The target is a DUF2171 domain-containing protein from Actinomycetota.

Target sequence: MTADPVSWLMIEPGWIVVDKNGKRVGKVKEVLGEREADIWDGLTVSGDYVPAEDVAEIVEGRITLSR

Starting nanobody, numbered sequentially along the chain: QVQLVETGGGLVQPGGSLRLSCTASGFTVYSARMRWVRQAPGKGLEWLSGIEARSDTTTYADSVKGRFTISRDNAKNTLYLQMNSLQPDDTAVYFCAALVFPDGSSYYSGPPKLYWGQGTQVTVSS

In silico complex, binder last:
């Protein structure tokens, strides 16, 4: 599957989150940030906070963490 | 009860330096994800720099990297922005903002909330 990277602004609840090895971590519950200023704080995933810095890749429907 | 108050703005000549302060109440600055953002006349908000919660990890926008330094003093519960080599294009209202987590812990009992200060004016002019 070849998917183009997308902006954090496209992330929606329900997208799949995987770790750096491709193992499923959970699903996006909430996208945290300030859209007007294009400031992304990260995500909540199954109740845990995932900082934007821990995200290595965003493609439609799937987010890959750097750890 | 959360409050952020920016101070330290003013008029400075090109090439000059200024240190902005953001004093927090209602939470500890060490426990929040904090940032500096500015708004130039007639422009939108521009993120400048951030510092991670419970970490010394800092990040900078390319436009200010090498000239601006974010830091905090936990004893004074204050966030700083040291600004060097200021130019007329740096003229703006500078805001401090904090993403504050419930109870200030890694335990997540609700979404974190974003708080803004009222801003401090920086004017760079000869």
């Amino acid at each position: 599957m070849t998917a183009d990277p997308v902006s954090w602004l496209m992330i929606e609840p329900g997208w799949i989150v995987v770790d750096k090895n491709g193992k499923r971590v959970g699903k996006v519950k909430e996208v945290l940030g300030e859209r007007e200023a294009d400031i992304w704080d990260g995500l909540t995933v199954s109740g845990d906070y995932v900082p934007a810095e821990d995200v290595a890749e965003i493609v439609e429907g799937r987010i890959t963490l750097s750890r | 009860q959360v409050q952020l108050v920016e101070t330290g703005g003013g008029l400075v000549q090109p090439g000059g330096s200024l240190r902005l302060s953001c004093t927090a109440s209602g939470f500890t600055v060490y426990s929040a994800r904090m940032r500096w953002v500015r708004q130039a006349p007639g422009k939108g908000l521009e993120w400048l720099s951030g510092i991670e919660a419970r970490s010394d990890t800092t990040t900078y926008a390319d436009s200010v990297k090498g000239r601006f330094t974010i830091s905090r003093d936990n004893a004074k519960n204050t966030l700083y922005l040291q600004m060097n080599s200021l130019q007329p294009d740096d003229t703006a209202v500078y805001f401090c903002a904090a993403l504050v987590f419930p109870d200030g812990s890694s335990y997540y009992s609700g979404p974190p909330k974003l708080y803004w200060g009222q801003g401090t004016q920086v004017t760079v002019s000869s």

Every structure and binding verdict below comes from computation rather than experiment.

Problem: Nanobody residue T57 in CDR2 has no lasting target contact, and P111 in CDR3 only grazes the target's E30. The changes T57S and P111S would impair recognition. True?

Solution: Not true; recognition is predicted to improve, and this variant becomes the parent, the design on which further changes are made. S57 stays out of contact, but S111 hydrogen-bonds to target E30. The binder's Y108 and G110 gain backbone hydrogen bonds with target Y49 and G47 respectively, and Y108 settles against target P51. Removing a rigid proline may let CDR3 align with the target's strand.

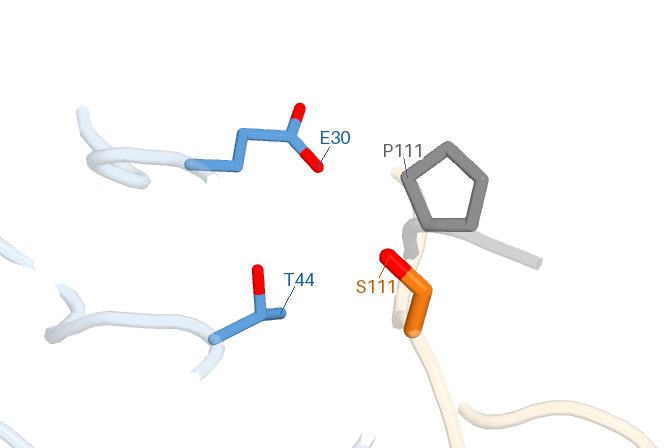
P111S near target E30 and T44, with the old side chain gray, the new one orange and target residues blue. The close-ups each come from a single predicted structure, whose polar contacts are dashed; the text follows the consensus of the predictions, so the two can differ.

Problem: R35 in CDR1 rests against target I39 and forms a salt bridge with target D41, while L114 in CDR3 has no regular partner. Do R35Y and L114K make the binder stick better?

Solution: Yes, predicted binding improves, and both changes are kept. Y35 hydrogen-bonds to target D41, and K114 forms salt bridges with target E34 and D41. The binder's R33 shifts from target D41 to Y49, where binder Y108 takes over packing from Y107. Position 114 may be the better place for a positive charge, since it reaches both acids.

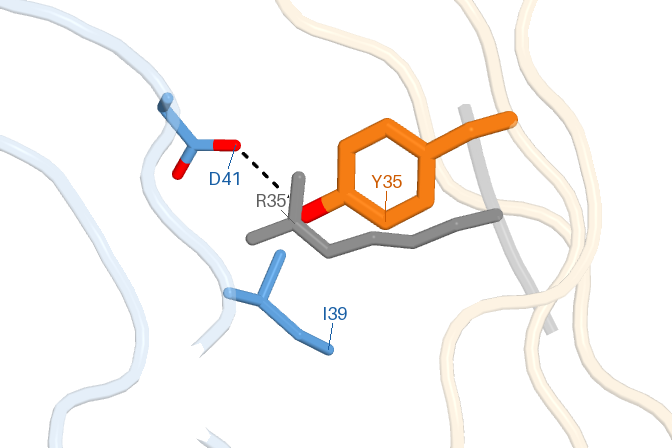
R35Y beside target I39 and D41.

Problem: The binder's M34 makes no stable contact, Y35 bonds to target D41, and the G110 backbone bonds to target G47, D48 and Y49. If only improvements are worth keeping, does M34N with Y35R and G110I qualify?

Solution: It doesn't; predicted binding drops sharply, and the parent stays. No reliable bound structure emerges. Branched isoleucine may distort the backbone pairing, though the other changes could also contribute.

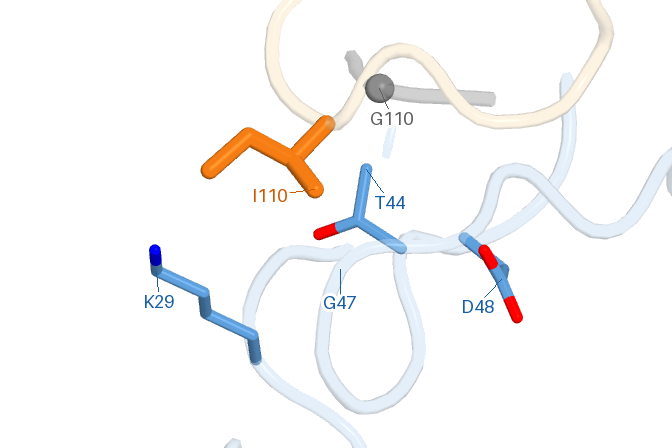
G110I among target T44, G47 and D48.

Problem: The binder's R33 packs against and hydrogen-bonds to target Y49, and pairs with target E53. Its R54 is out of contact, and its S109 brushes target G47 and D48. Is the R33K, R54G, S109N variant better, worse or the same?

Solution: Better, by prediction, making it the new parent. K33 keeps the packing and salt bridge without the hydrogen bond, G54 finds no partner, and N109 only brushes target D48. These contacts do not explain the gain.

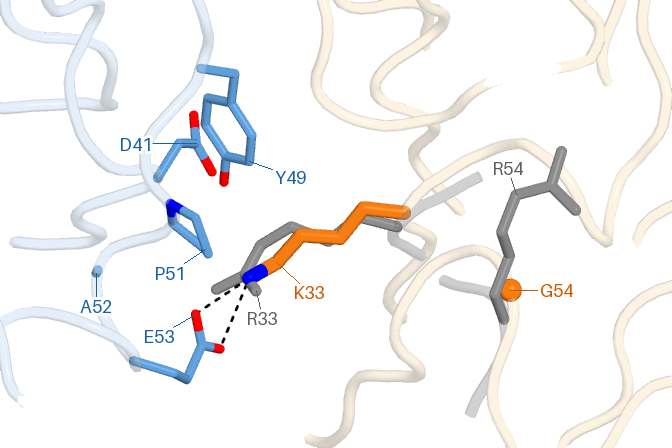
R33K and R54G with target D41, Y49 and E53.

Problem: The binder's Y35 hydrogen-bonds to target D41, and its G110 backbone to target D48 and Y49. Is binding gained or reduced with Y35K and G110R?

Solution: Greatly reduced in the prediction, so neither is kept. The complex cannot be modelled convincingly. Extra positive charge seems suited to an acidic target, but it probably cannot replace the close backbone approach that glycine allows.

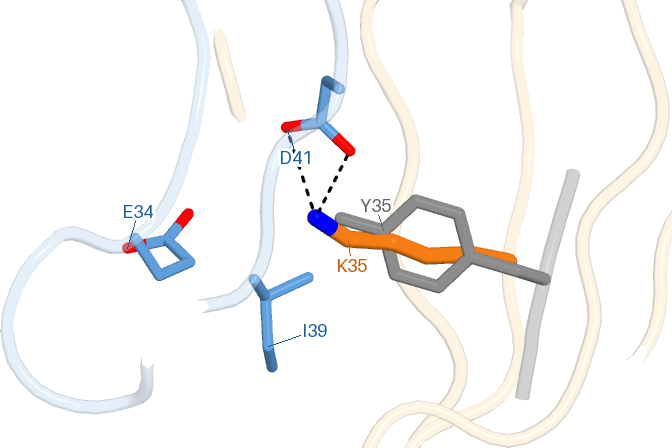
Y35K near target E34, I39 and D41.

Problem: Besides the backbone bonds at G110, the parent has salt bridges from K114 to target E34 and D41. Do G110Y and K114N disrupt association?

Solution: Yes, modelled association is severely disrupted, and the parent stands. There is no trustworthy structure to inspect, but neutral asparagine cannot form salt bridges, and a tyrosine ring may crowd the target's strand.

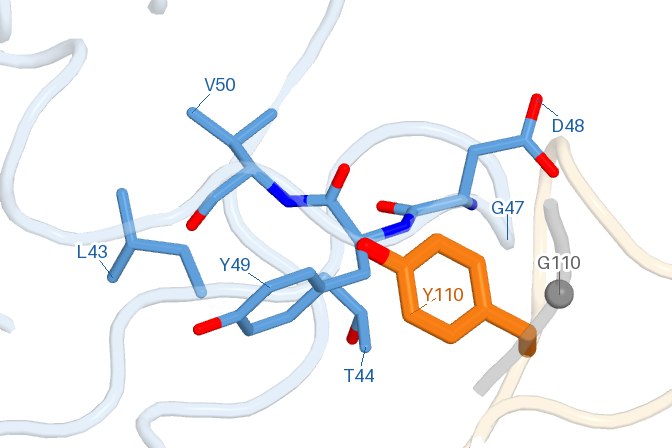
G110Y laid onto the parent's pose, near target G47, D48 and Y49.

Problem: The binder's K33 lies against target Y49 and pairs with target E53, while its S111 hydrogen-bonds to target E30. K33M with S111L would impair recognition. True?

Solution: True, recognition is predicted to suffer badly, and the variant is dropped. Its placement on the target is uncertain. Both changes put hydrophobic groups opposite acids, plausibly leaving those charges without partners.

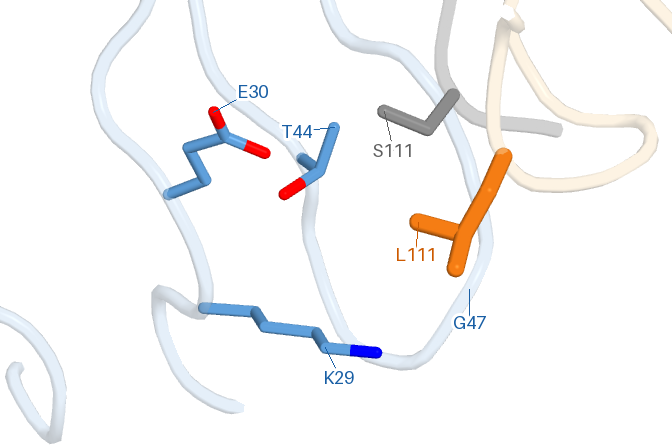
S111L beside target K29, E30 and T44.

Problem: In the parent, Y35 bonds to target D41, S106 has no steady partner, and N109 grazes target D48. Do Y35R, S106H and N109S help the binder stick?

Solution: No, predicted binding is worse, so the parent remains. R35 forms a salt bridge with target D41, while H106 and S109 make as little contact as their predecessors. With binder K114 already serving that acid, a second positive charge may be unhelpful, although this variant does not isolate it.

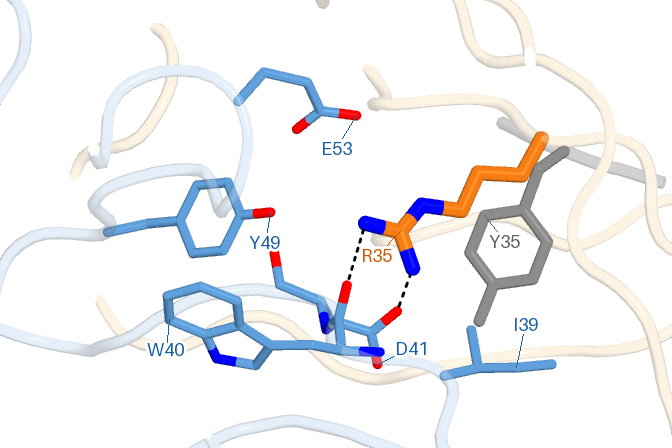
Y35R with target I39, W40 and D41.

Problem: The binder's E52 sits near the like-charged target E53, its L99 packs against target D41 and Y49, and its N109 skims target D48. Does E52Y with L99V and N109R qualify as an improvement?

Solution: It doesn't; computed binding falls steeply, and the changes are discarded. Binder Y52 packs against target E53, and binder R109 forms a salt bridge with target D48. However, the shorter V99 hardly reaches its partners, and binder G110 loses its backbone bond to target Y49. These losses may outweigh the attractive new contacts.

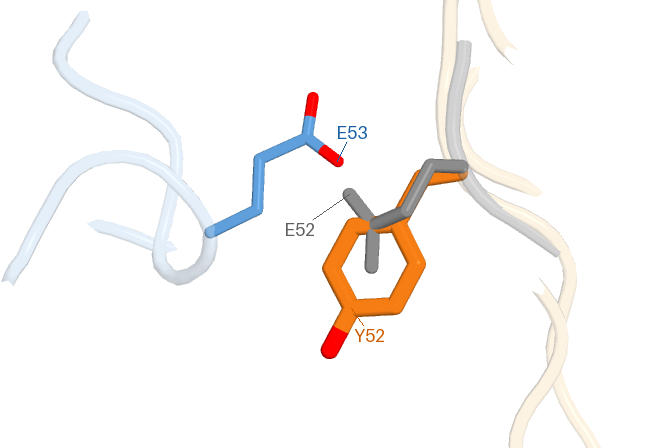
E52Y beside target E53, with the parent laid onto the variant's pose.

Problem: In CDR3, Y108 pairs backbones with target Y49 and lies against target Y49 and P51. The binder's P112 rests on target L32 and Y49, and its K114 bridges target E34 and D41. Is the Y108D, P112I, K114Y variant better, worse or the same?

Solution: Far worse, by prediction, and it is set aside. No dependable complex emerges. Losing an aromatic ring, proline's rigidity and a positive charge could each hurt, as could adding an acid near an acidic surface.

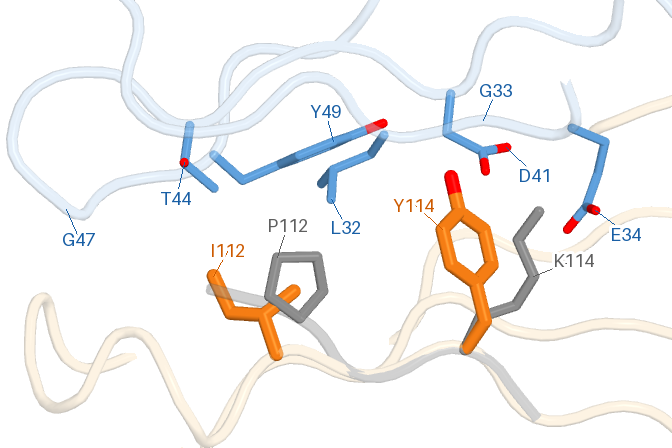
K114Y and P112I laid onto the parent's pose, near target L32, E34, D41 and Y49.

Problem: The binder's L99 and Y108 both press against target Y49, also touching target D41 and P51 respectively, while its N109 grazes target D48. Is binding gained or reduced with L99F, Y108R and N109M?

Solution: Reduced, by a wide predicted margin, so the parent is retained. The binding mode is unresolved. A bulkier residue at 99 and a lost ring at 108 may spoil the fit around target Y49.

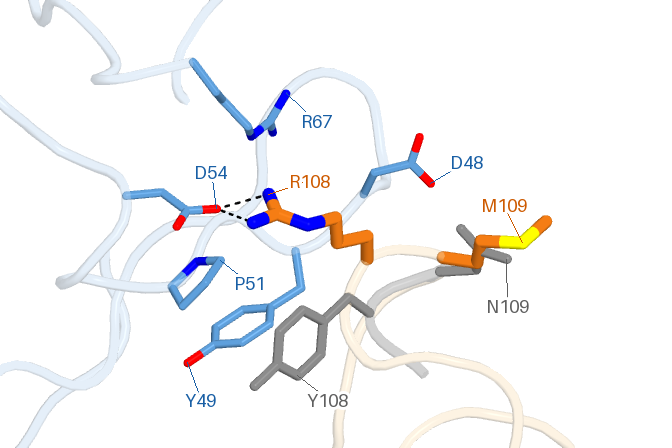
Y108R and N109M near target D48, Y49 and P51.

Problem: Y107 in CDR3 has no persistent contact with the target. Does Y107F disrupt association?

Solution: No, predicted association is essentially unaffected, and the parent keeps its tyrosine. F107 is also out of contact, suggesting that the hydroxyl matters little here.

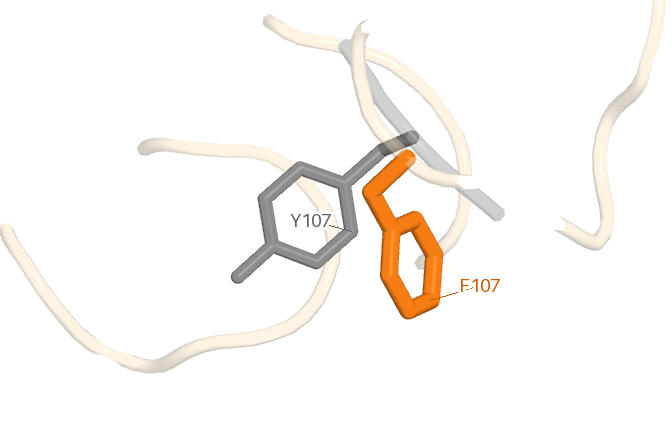
Y107F, with no target residue close enough to draw.

Problem: The binder's K114 forms salt bridges with target E34 and D41. K114R would impair recognition. True?

Solution: True, predicted recognition is heavily impaired, and lysine stays. No credible bound structure results, even though the charge is preserved. Arginine's longer side chain and broad, flat tip may not fit where lysine reaches both acids.

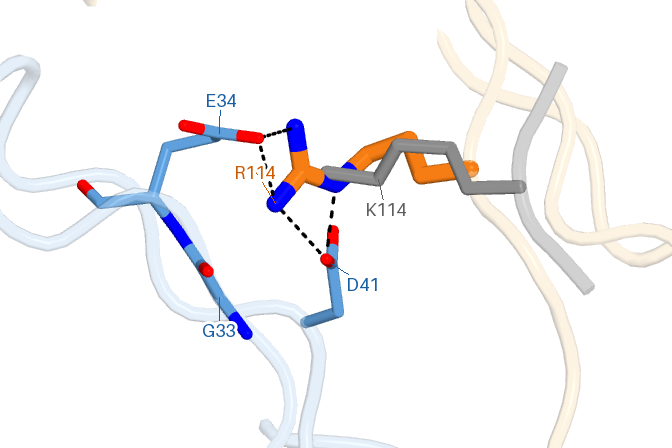
K114R beside target G33, E34 and D41.

Problem: F101 in CDR3 lies against target Y49. Does F101N make the binder stick better?

Solution: No, it makes expected binding much worse and is not adopted. The binder cannot be placed with confidence. As the only change, it shows that this position matters, probably because a small polar amide cannot replace packing between aromatic rings.

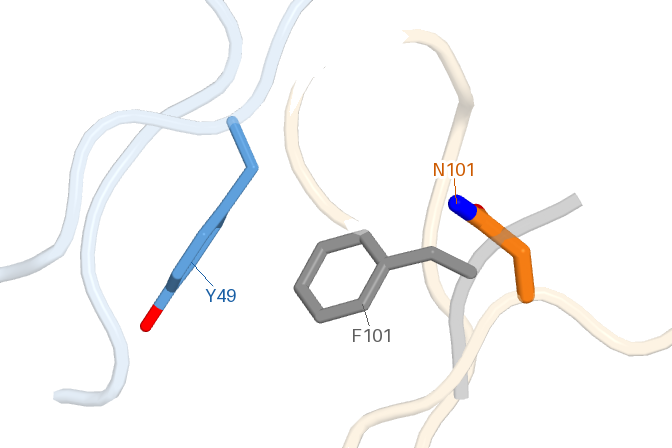
F101N laid onto the parent's pose, beside target Y49.

Problem: The binder's Y35 hydrogen-bonds to target D41, its L99 touches target D41 and Y49, and its F101 also meets that tyrosine. Does Y35F with L99D and F101T qualify as an improvement?

Solution: It doesn't; predicted binding goes far down, leaving the parent in place. The geometry is uncertain, but the changes remove a hydrogen-bonding hydroxyl and probably strip packing from target Y49 while setting an acid against target D41.

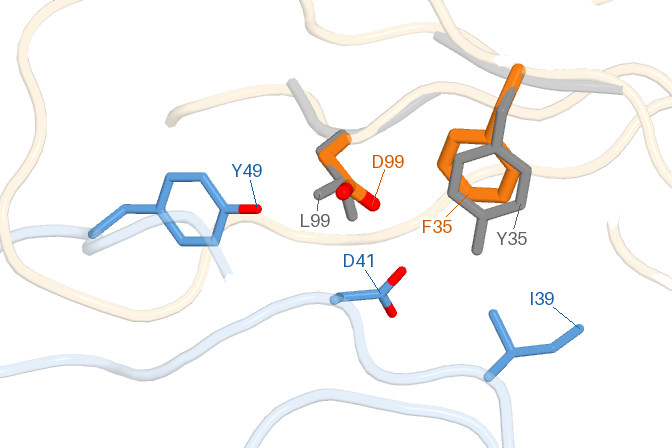
L99D and Y35F laid onto the parent's pose, near target I39, D41 and Y49.

Problem: S31 in CDR1 makes no consistent target contact. Is the S31N variant better, worse or the same?

Solution: Better, by prediction, and the change is kept. N31 has no steady target partner either, so the contacts leave the gain unexplained.

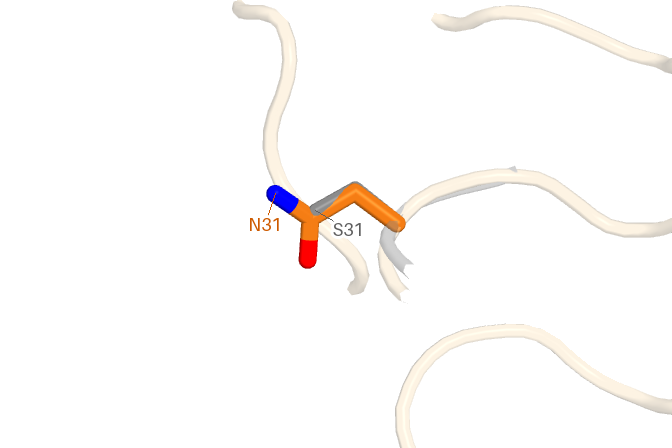
S31N, with no target residue near enough to show.

This last variant is the best overall, with far better predicted binding than the start and a confidently modelled interface. It carries S31N, R33K, R35Y, R54G, T57S, S109N, P111S and L114K.

Final sequence: QVQLVETGGGLVQPGGSLRLSCTASGFTVYNAKMYWVRQAPGKGLEWLSGIEAGSDSTTYADSVKGRFTISRDNAKNTLYLQMNSLQPDDTAVYFCAALVFPDGSSYYNGSPKKYWGQGTQVTVSS

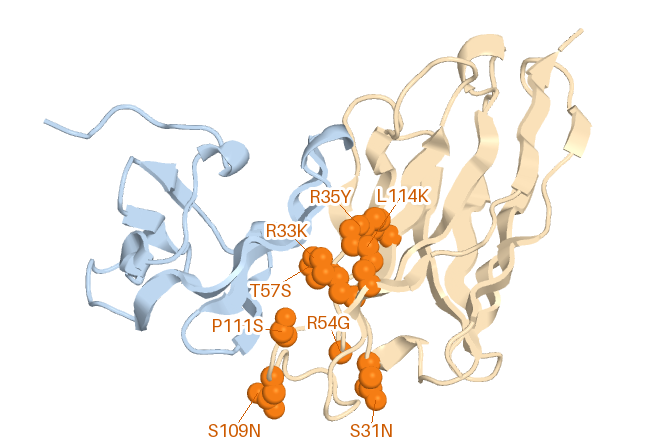
The final complex, with the target pale blue, the binder pale orange and side chains that differ from the start as orange spheres.

The predictions favor a binder that surrounds target Y49 with hydrophobic and aromatic side chains: L99, F101, Y108 and P112. They also favor backbone pairing with that tyrosine through binder positions 108 and 110, with glycine at 110. Framework residues L45, W47 and W116 add packing against target A37, I39 and E34 respectively, though none is varied here.

The target's acids appear to need precisely placed partners: lysine at binder position 114 for target E34 and D41, tyrosine at 35 for target D41, lysine at 33 for target E53, and serine at 111 for target E30.

The clearest changes to avoid are K114R and F101N, each strongly disfavored alone. Combined changes also argue against bulky residues at 110, positive charge at 35, hydrophobic residues at 33 and 111, and replacing L99 or Y108. In these predictions, preserving the packing and backbone bonds around target Y49 appears to matter more than adding another salt bridge.